# Mutating a minibinder against a Phocaeicola HTH deoR-type domain-containing protein

The target was an HTH deoR-type domain-containing protein from Phocaeicola, or possibly one domain of it.

Target sequence: MNKKERAKEIPRVIVPQGAQKRIASHFGVSGETVRKALKYIINTELAVRIREEAIKNYAGAESIIKIRV

Starting binder sequence: SLEEYFETYKELFSPQIEQTIEYSKKNNVSLREAAKVVLERGLPEPPDSTFGQLLNFFRGDDDDLSEDEKRKIMLSDGVDFLEIVLNGILQ

Modelled complex:
Amino acid sequence: MNKKERAKEIPRVIVPQGAQKRIASHFGVSGETVRKALKYIINTELAVRIREEAIKNYAGAESIIKIRV
Amino acid sequence: SLEEYFETYKELFSPQIEQTIEYSKKNNVSLREAAKVVLERGLPEPPDSTFGQLLNFFRGDDDDLSEDEKRKIMLSDGVDFLEIVLNGILQ
Repeated sequence: MNKKERAKEIPRVIVPQGAQKRIASHFGVSGETVRKALKYIINTELAVRIREEAIKNYAGAESIIKIRV
Repeated sequence: SLEEYFETYKELFSPQIEQTIEYSKKNNVSLREAAKVVLERGLPEPPDSTFGQLLNFFRGDDDDLSEDEKRKIMLSDGVDFLEIVLNGILQ
């Protein structure tokens, strides 16, 4: 009996090249803060705002990364 | 929700979680320091393994970055992430 392949899904927000720096300037934060917010590593109120702004005004999109277990 | 993703993260990192706790206890170091050691040991992991896919997720994807810079980003984001998961398990 063949085992079904299992996958787990994790979210991120993807933005075009160069957008992370522009978002960082908009919020007055480091590029590291934006990167971690877009990967859902930080989930403060500010990080929520960063993700929303990225989608609304920086061509950002929710993306799902599938990790094969 | 954050809680739902937390369970997914625990499953994905299960081998590294076990290794980190064991290393921390054996060597009497913080969980964060142990996580750094465990993640650094995993850097040669094949890219299609579960851990290799996780490393690639944390790796920098900016085309302007060197491979060394991408590795540093991977370790920074991976350690922060693993520490959050570990604190959730042990708290």

All structures and binding effects described here were predicted by computer rather than measured.

## 1. D77->F

The predicted effect of D77->F on binding was strongly negative. In the parent sequence, meaning the best binder so far, D77 on helix 4 formed salt bridges with target R35 and K39 and lay against target K36 and I41. With phenylalanine there, the binder could not be placed reliably on the target. A carboxylate suits a cluster of positive side chains, and a bulky, uncharged ring probably removed an attraction on which the interface depended. D77 was kept.

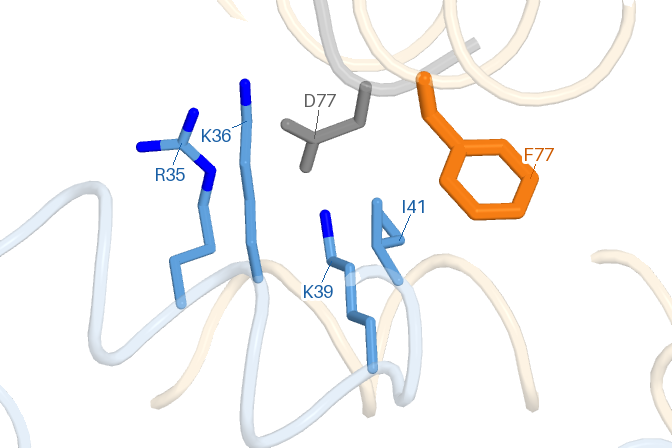
D77->F overlaid on the parent pose, with the old side chain in gray, the new one in orange, and target R35, K36, K39 and I41 in blue. Here and below, any dashes link polar atoms that lie close in one sampled model; a bond that most other predictions lack is treated as absent in the text.

## 2. F58->V

The verdict on F58->V was greatly reduced predicted binding. Binder F58, on helix 3, had rested against target I41 while its backbone hydrogen-bonded to target K39. The variant had no dependable binding geometry and was dropped. Valine offers the same backbone groups, so the loss presumably came from the side chain: a short, branched group cannot fill the space of an aromatic ring.

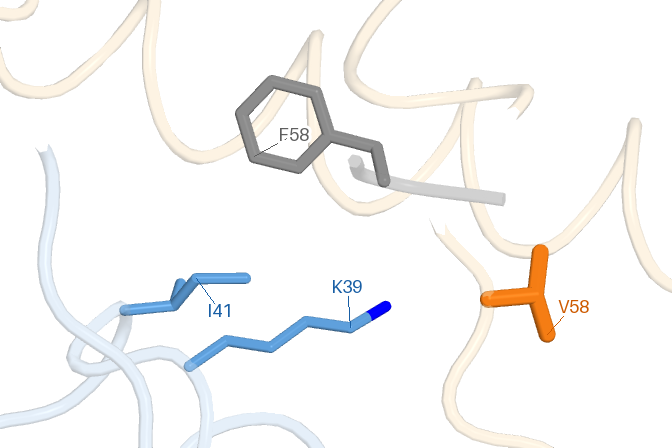
F58->V overlaid on the parent pose, beside target K39 and I41.

## 3. Q53->S + D62->F

With Q53->S + D62->F on the binder, computed affinity fell far below that of the parent sequence. Binder Q53, on helix 3, had lain along target I67 and R68 and hydrogen-bonded to the R68 backbone, whereas D62, in a binder loop, only grazed target Q17. No trustworthy complex emerged, and neither mutation was kept. Serine may have been too short to reach the target strand, but the paired mutations could not be judged separately.

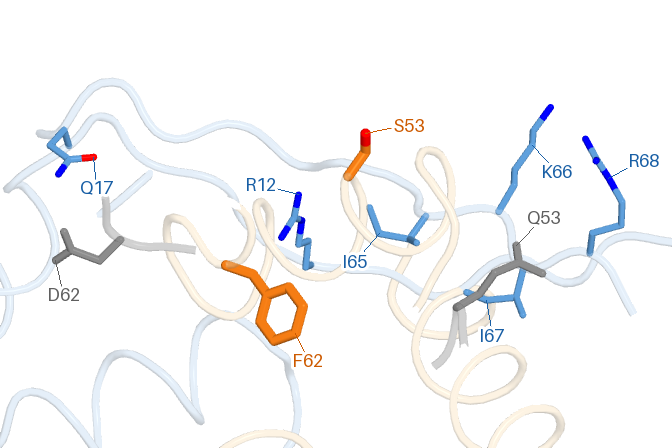
Q53->S + D62->F overlaid on the parent pose, with target R12, Q17, I67 and R68 among the residues drawn.

## 4. Y5->Q + E83->V

Carrying Y5->Q + E83->V, the modelled complex appeared more stable than that of the parent sequence. On binder helix 1, glutamine leaned on target P11 as tyrosine had done. On helix 4, position 83 made no lasting contact with the target as either glutamate or valine. The contacts therefore did not explain the gain, and neither mutation could claim it alone. Both entered the parent sequence.

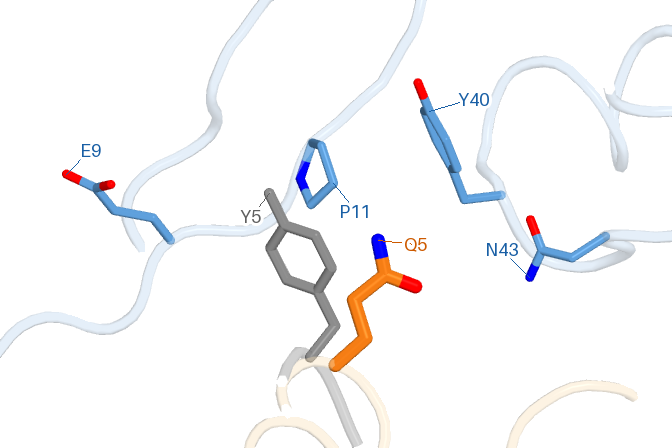
Y5->Q near target E9, P11, Y40 and N43.

## 5. L55->M

The binder next received L55->M, and the predicted outcome for binding was an improvement. Neither side chain at this helix 3 position engaged the target steadily, but other contacts shifted. Binder Q5 gained a hydrogen bond to the backbone of target Y40, and binder L54 settled against target I67. Hydrogen bonds from binder D64 to target Q17 and from binder S76 to target K36 disappeared, as did the packing of binder D77 against that lysine. The flexible methionine may have acted indirectly, by adjusting how the helices sat. It was carried forward.

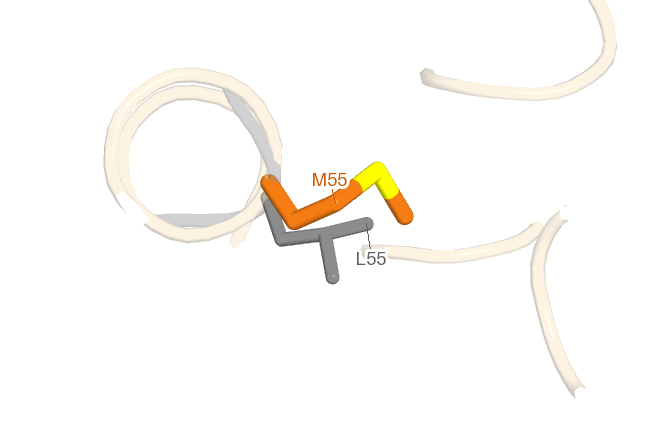
L55->M, with no target residue near enough to be drawn.

## 6. L54->I

The computed effect of L54->I on binding was negative. Leucine on binder helix 3 had fitted against target I67, which isoleucine hardly reached. Binder Q5 lost its hydrogen bond to target Y40, and binder T50 lost its packing against target V69. New packing of binder Q5, F58 and D77 against target P11, I41 and K36, respectively, did not compensate. Isoleucine is as hydrophobic as leucine but branches closer to the backbone, so shape was the likely problem. L54 stayed.

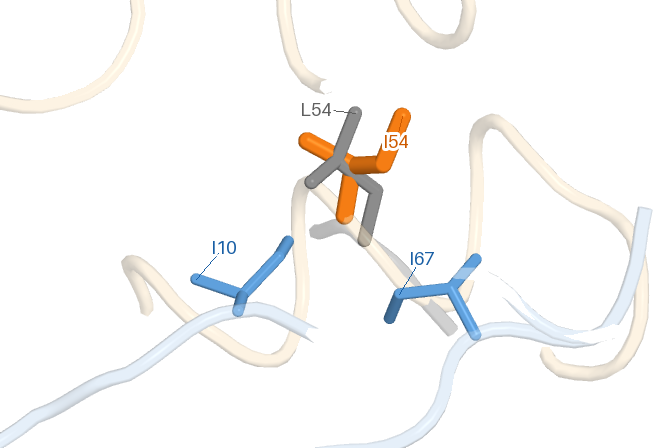
L54->I beside target I10 and I67.

## 7. I73->K

For I73->K, the predicted verdict was much weaker binding. Isoleucine on binder helix 4 had rested against target R35. Lysine preserved that contact but brought a positive charge close to the arginine, making repulsion the probable cause. A nonpolar side chain can lie along an arginine without paying that price. The parent sequence was unchanged.

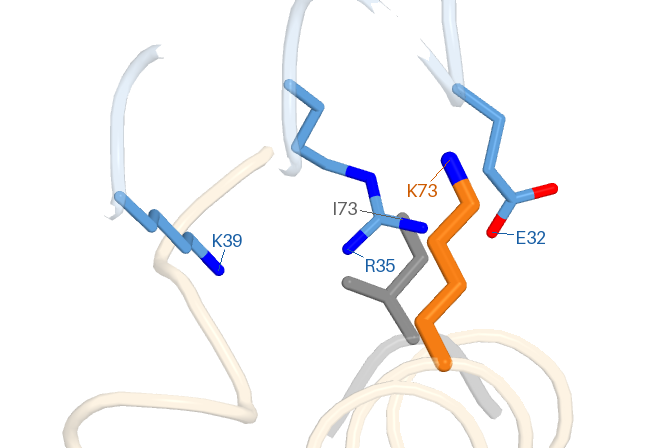
I73->K near target E32, R35 and K39.

## 8. L54->V

Variant L54->V had lower expected affinity than the parent sequence. Valine only brushed target I67, where leucine had made close contact. The hydrogen bond from binder Q5 to target Y40 and the packing of binder T50 against target V69 were again lost, although binder F58 gained contact with target I41. Together with step 6, this suggested that position 54 needed leucine's reach and was poorly served by beta-branched residues. Valine was set aside.

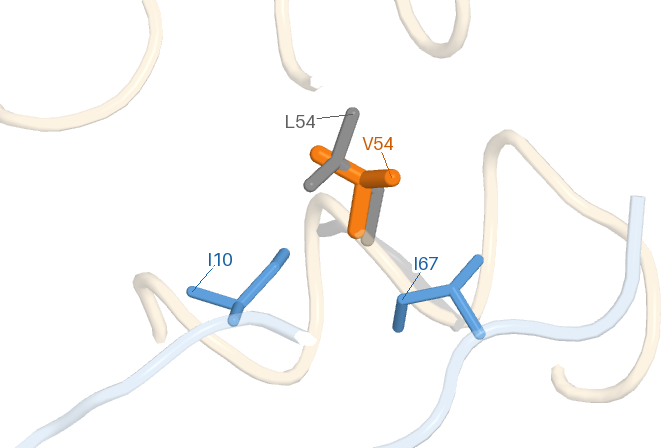
L54->V beside target I10 and I67.

## 9. T50->A + F58->W

With T50->A + F58->W, the predicted complex appeared far less stable than that of the parent sequence. On binder helix 3, T50 had hydrogen-bonded to the backbone of target R68 and touched target V69, while the F58 backbone bonded to target K39. The variant's placement was too uncertain to assign contacts. Alanine lacks threonine's hydroxyl and tryptophan needs more room than phenylalanine, so either could have contributed. Both were discarded.

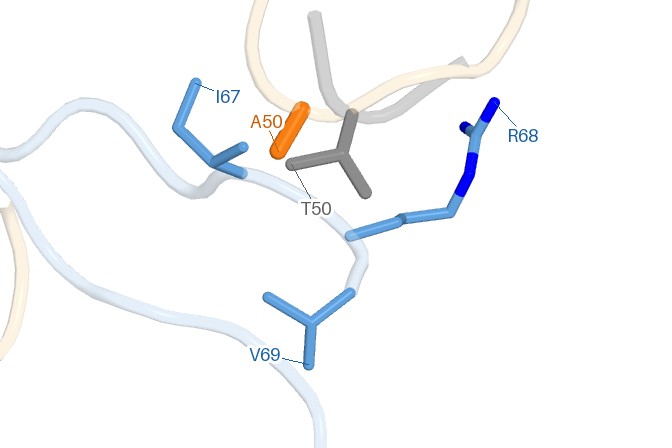
T50->A beside target I67, R68 and V69.

## 10. F81->Q

The next mutation was F81->Q, and the computed outcome for binding was a large improvement. Phenylalanine on binder helix 4 had pressed against target Y40 and I41, whereas glutamine scarcely met them. Meanwhile, binder F58 regained its packing against target I41, and binder S76 and D77 recovered their hydrogen bond and packing, respectively, with target K36. The ring may have crowded this part of the interface, so that giving up its contacts let the neighbors sit better. Q81 joined the parent sequence.

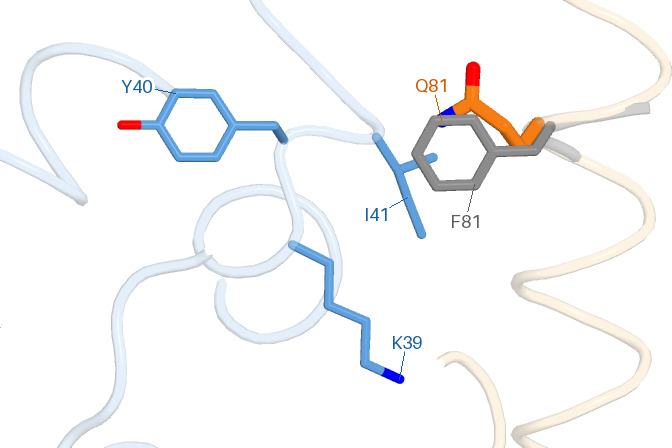
F81->Q near target K39, Y40 and I41.

## 11. E11->D

The predicted effect of E11->D on binding was about neutral. Glutamate on binder helix 1 had formed salt bridges with target R6 and K8. The shorter aspartate kept the bridge and packing with K8 but lost R6, and binder T8 also slipped away from target K8. An acid paired with that lysine was apparently sufficient. With nothing gained, E11 remained.

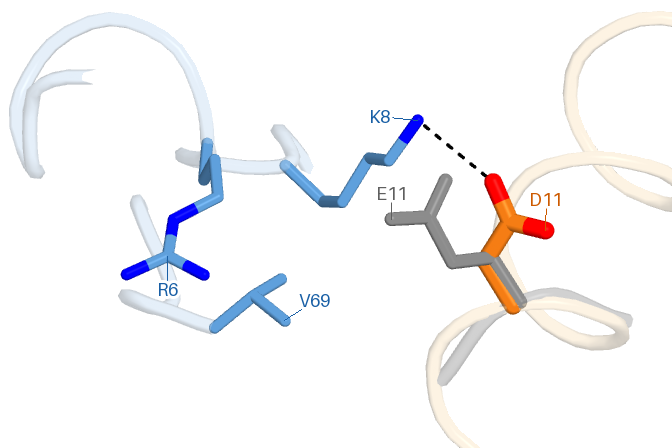
E11->D near target R6, K8 and V69.

## 12. Q53->Y + F58->Q

The verdict on Q53->Y + F58->Q was sharply reduced binding in the prediction. Binder Q53 had contacted target I67 and R68, including the R68 backbone, and binder F58 had engaged target K39 and I41. No reliable arrangement was found for the variant. A rigid tyrosine might not reproduce glutamine's hydrogen bond, and a polar glutamine would be a poor substitute for a ring against isoleucine, but their shares of the loss were unknown. Neither was retained.

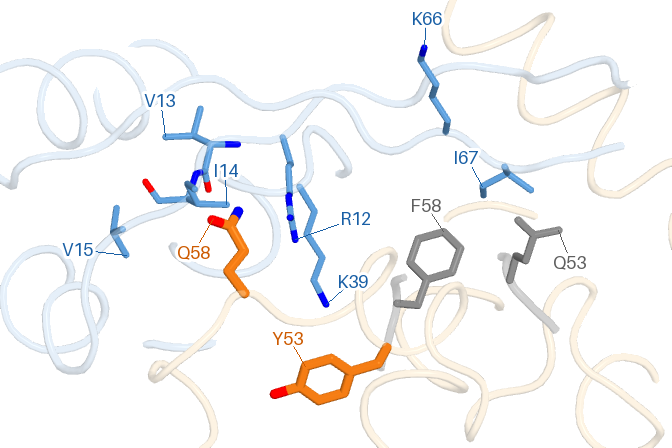
Q53->Y + F58->Q overlaid on the parent pose, with target residues including R12, K39, K66 and I67.

## 13. F58->I + I73->R

With F58->I + I73->R on the binder, modelled affinity dropped far below that of the parent sequence. Binder I58 kept the backbone hydrogen bond to target K39 but lost the packing against target I41. Binder R73 gained a salt bridge with target E32, yet still lay against target R35, now with like charges close together. Binder Q5 gained a hydrogen bond to target N43, while binder D62 lost its bond to target Q17, and binder S76 and D77 lost their hydrogen bond and packing with target K36. Both mutations plausibly hurt, in line with steps 2 and 7, and both were dropped.

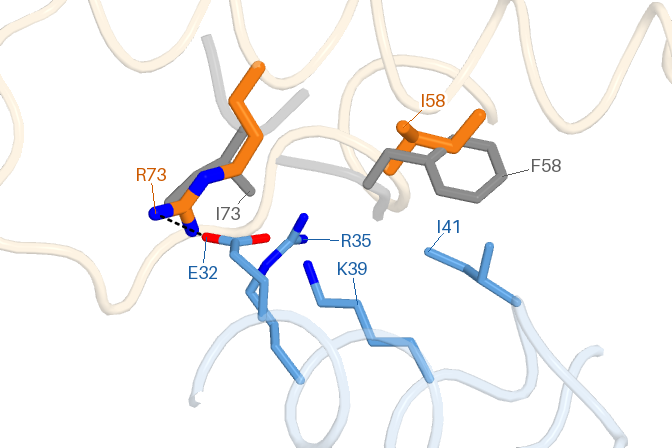
F58->I + I73->R with target E32, R35, K39 and I41.

## 14. Q5->I + F57->K

Carrying Q5->I + F57->K, the computed complex appeared much less stable than that of the parent sequence. Binder Q5 had hydrogen-bonded to the backbone of target Y40, and F57, on binder helix 3, had nestled among target I10, R12, K39 and I65. The variant could not be positioned with confidence and was rejected. Lysine would replace a broad nonpolar surface with a positive charge beside basic residues, making it the likelier cause, although it was not tested alone.

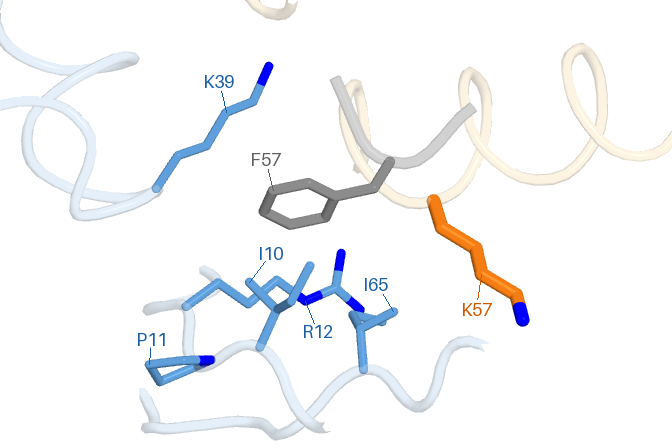
F57->K overlaid on the parent pose, among target I10, P11, R12, K39 and I65.

## 15. Q5->L

The binder was given Q5->L, and the expected outcome for binding was essentially no change. Leucine exchanged glutamine's hydrogen bond to the backbone of target Y40 for packing against target P11, and binder D62 lost its hydrogen bond to target Q17. The nonpolar contact may have roughly balanced these losses. Q5 stayed in the parent sequence.

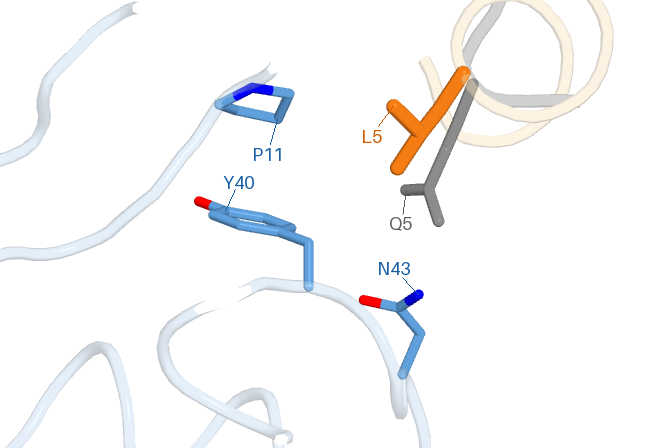
Q5->L near target P11, Y40 and N43.

## 16. T50->A + Q53->W

The modelled effect of T50->A + Q53->W on binding was strongly negative. Binder T50 and Q53 had each hydrogen-bonded to the backbone of target R68, with Q53 also lying along target I67 and R68. The variant yielded no convincing bound structure and was not kept. Exposed backbone on a strand favors well-placed polar partners, and removing a hydroxyl while adding a large ring probably spoiled that match, though the individual effects were unresolved.

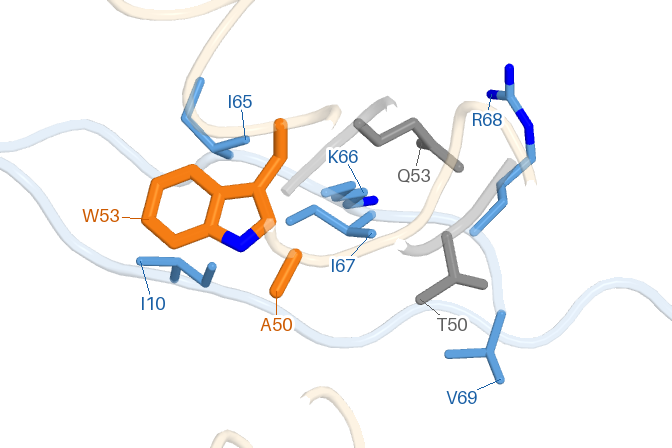
T50->A + Q53->W overlaid on the parent pose, beside target I10 and I65 through V69.

## 17. Q5->N

The verdict on Q5->N was roughly unchanged predicted binding. The shorter asparagine lost the hydrogen bond to the backbone of target Y40 and only skimmed that residue and target P11. Contacts from binder T8 to target K8 and from binder D62 to target Q17 also went. As in step 15, glutamine's hydrogen bond seemed dispensable. The parent sequence stood.

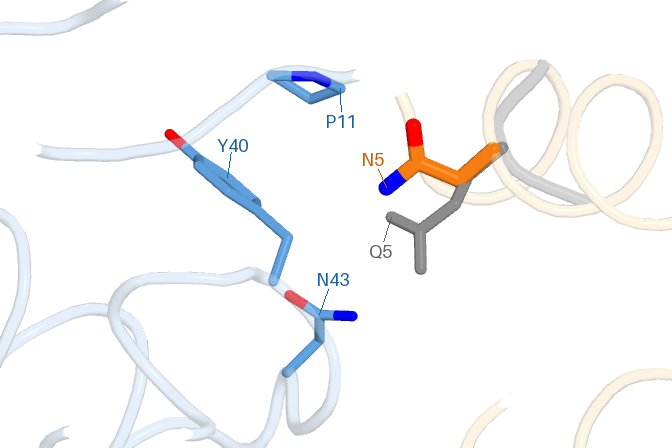
Q5->N near target P11, Y40 and N43.

## What the predictions favored

The best design overall came from step 10 and carried Y5->Q + L55->M + F81->Q + E83->V. Its predicted binding was far better than that of the start, and its interface was modelled with confidence.

Final binder sequence: SLEEQFETYKELFSPQIEQTIEYSKKNNVSLREAAKVVLERGLPEPPDSTFGQLMNFFRGDDDDLSEDEKRKIMLSDGVDQLVIVLNGILQ

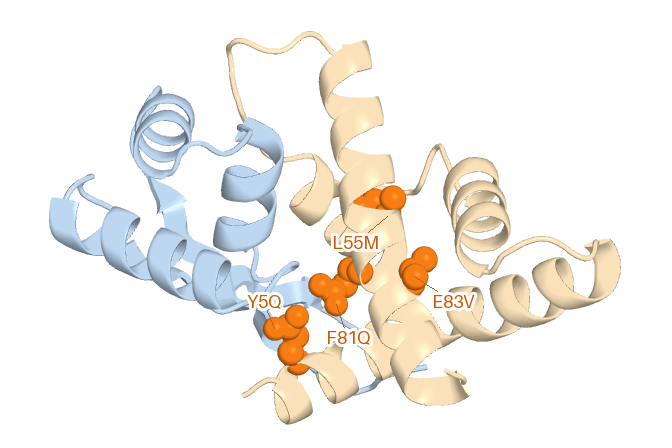
The whole final complex, with the target in pale blue, the binder in pale orange, and side chains that differ from the start as orange spheres.

Against the target's basic helix, the predictions favored acids on binder helix 4. In the final complex, binder D77 paired with target R35, K36 and K39, while binder D80 and S76 also engaged K36. Binder position 73, beside target R35, did best as the uncharged isoleucine, and position 81 did far better as glutamine than as phenylalanine.

On binder helix 3, they favored closely fitting nonpolar side chains: L54 against target I67, F58 against target I41, and probably F57 against target I10 and I65. Polar binder T50 and Q53 held the backbone of target R68, although they, like F57, were changed only in paired mutations. Binder M55 helped without steady contact. Helix 1 was more permissive, accepting either acid at position 11 and glutamine, leucine or asparagine at position 5.

The predictions argued against a ring in place of the acid at binder position 77, positive charge at 73 and probably 57, beta-branched residues at 54 and 58, and giving up the polar partners of the target's strand.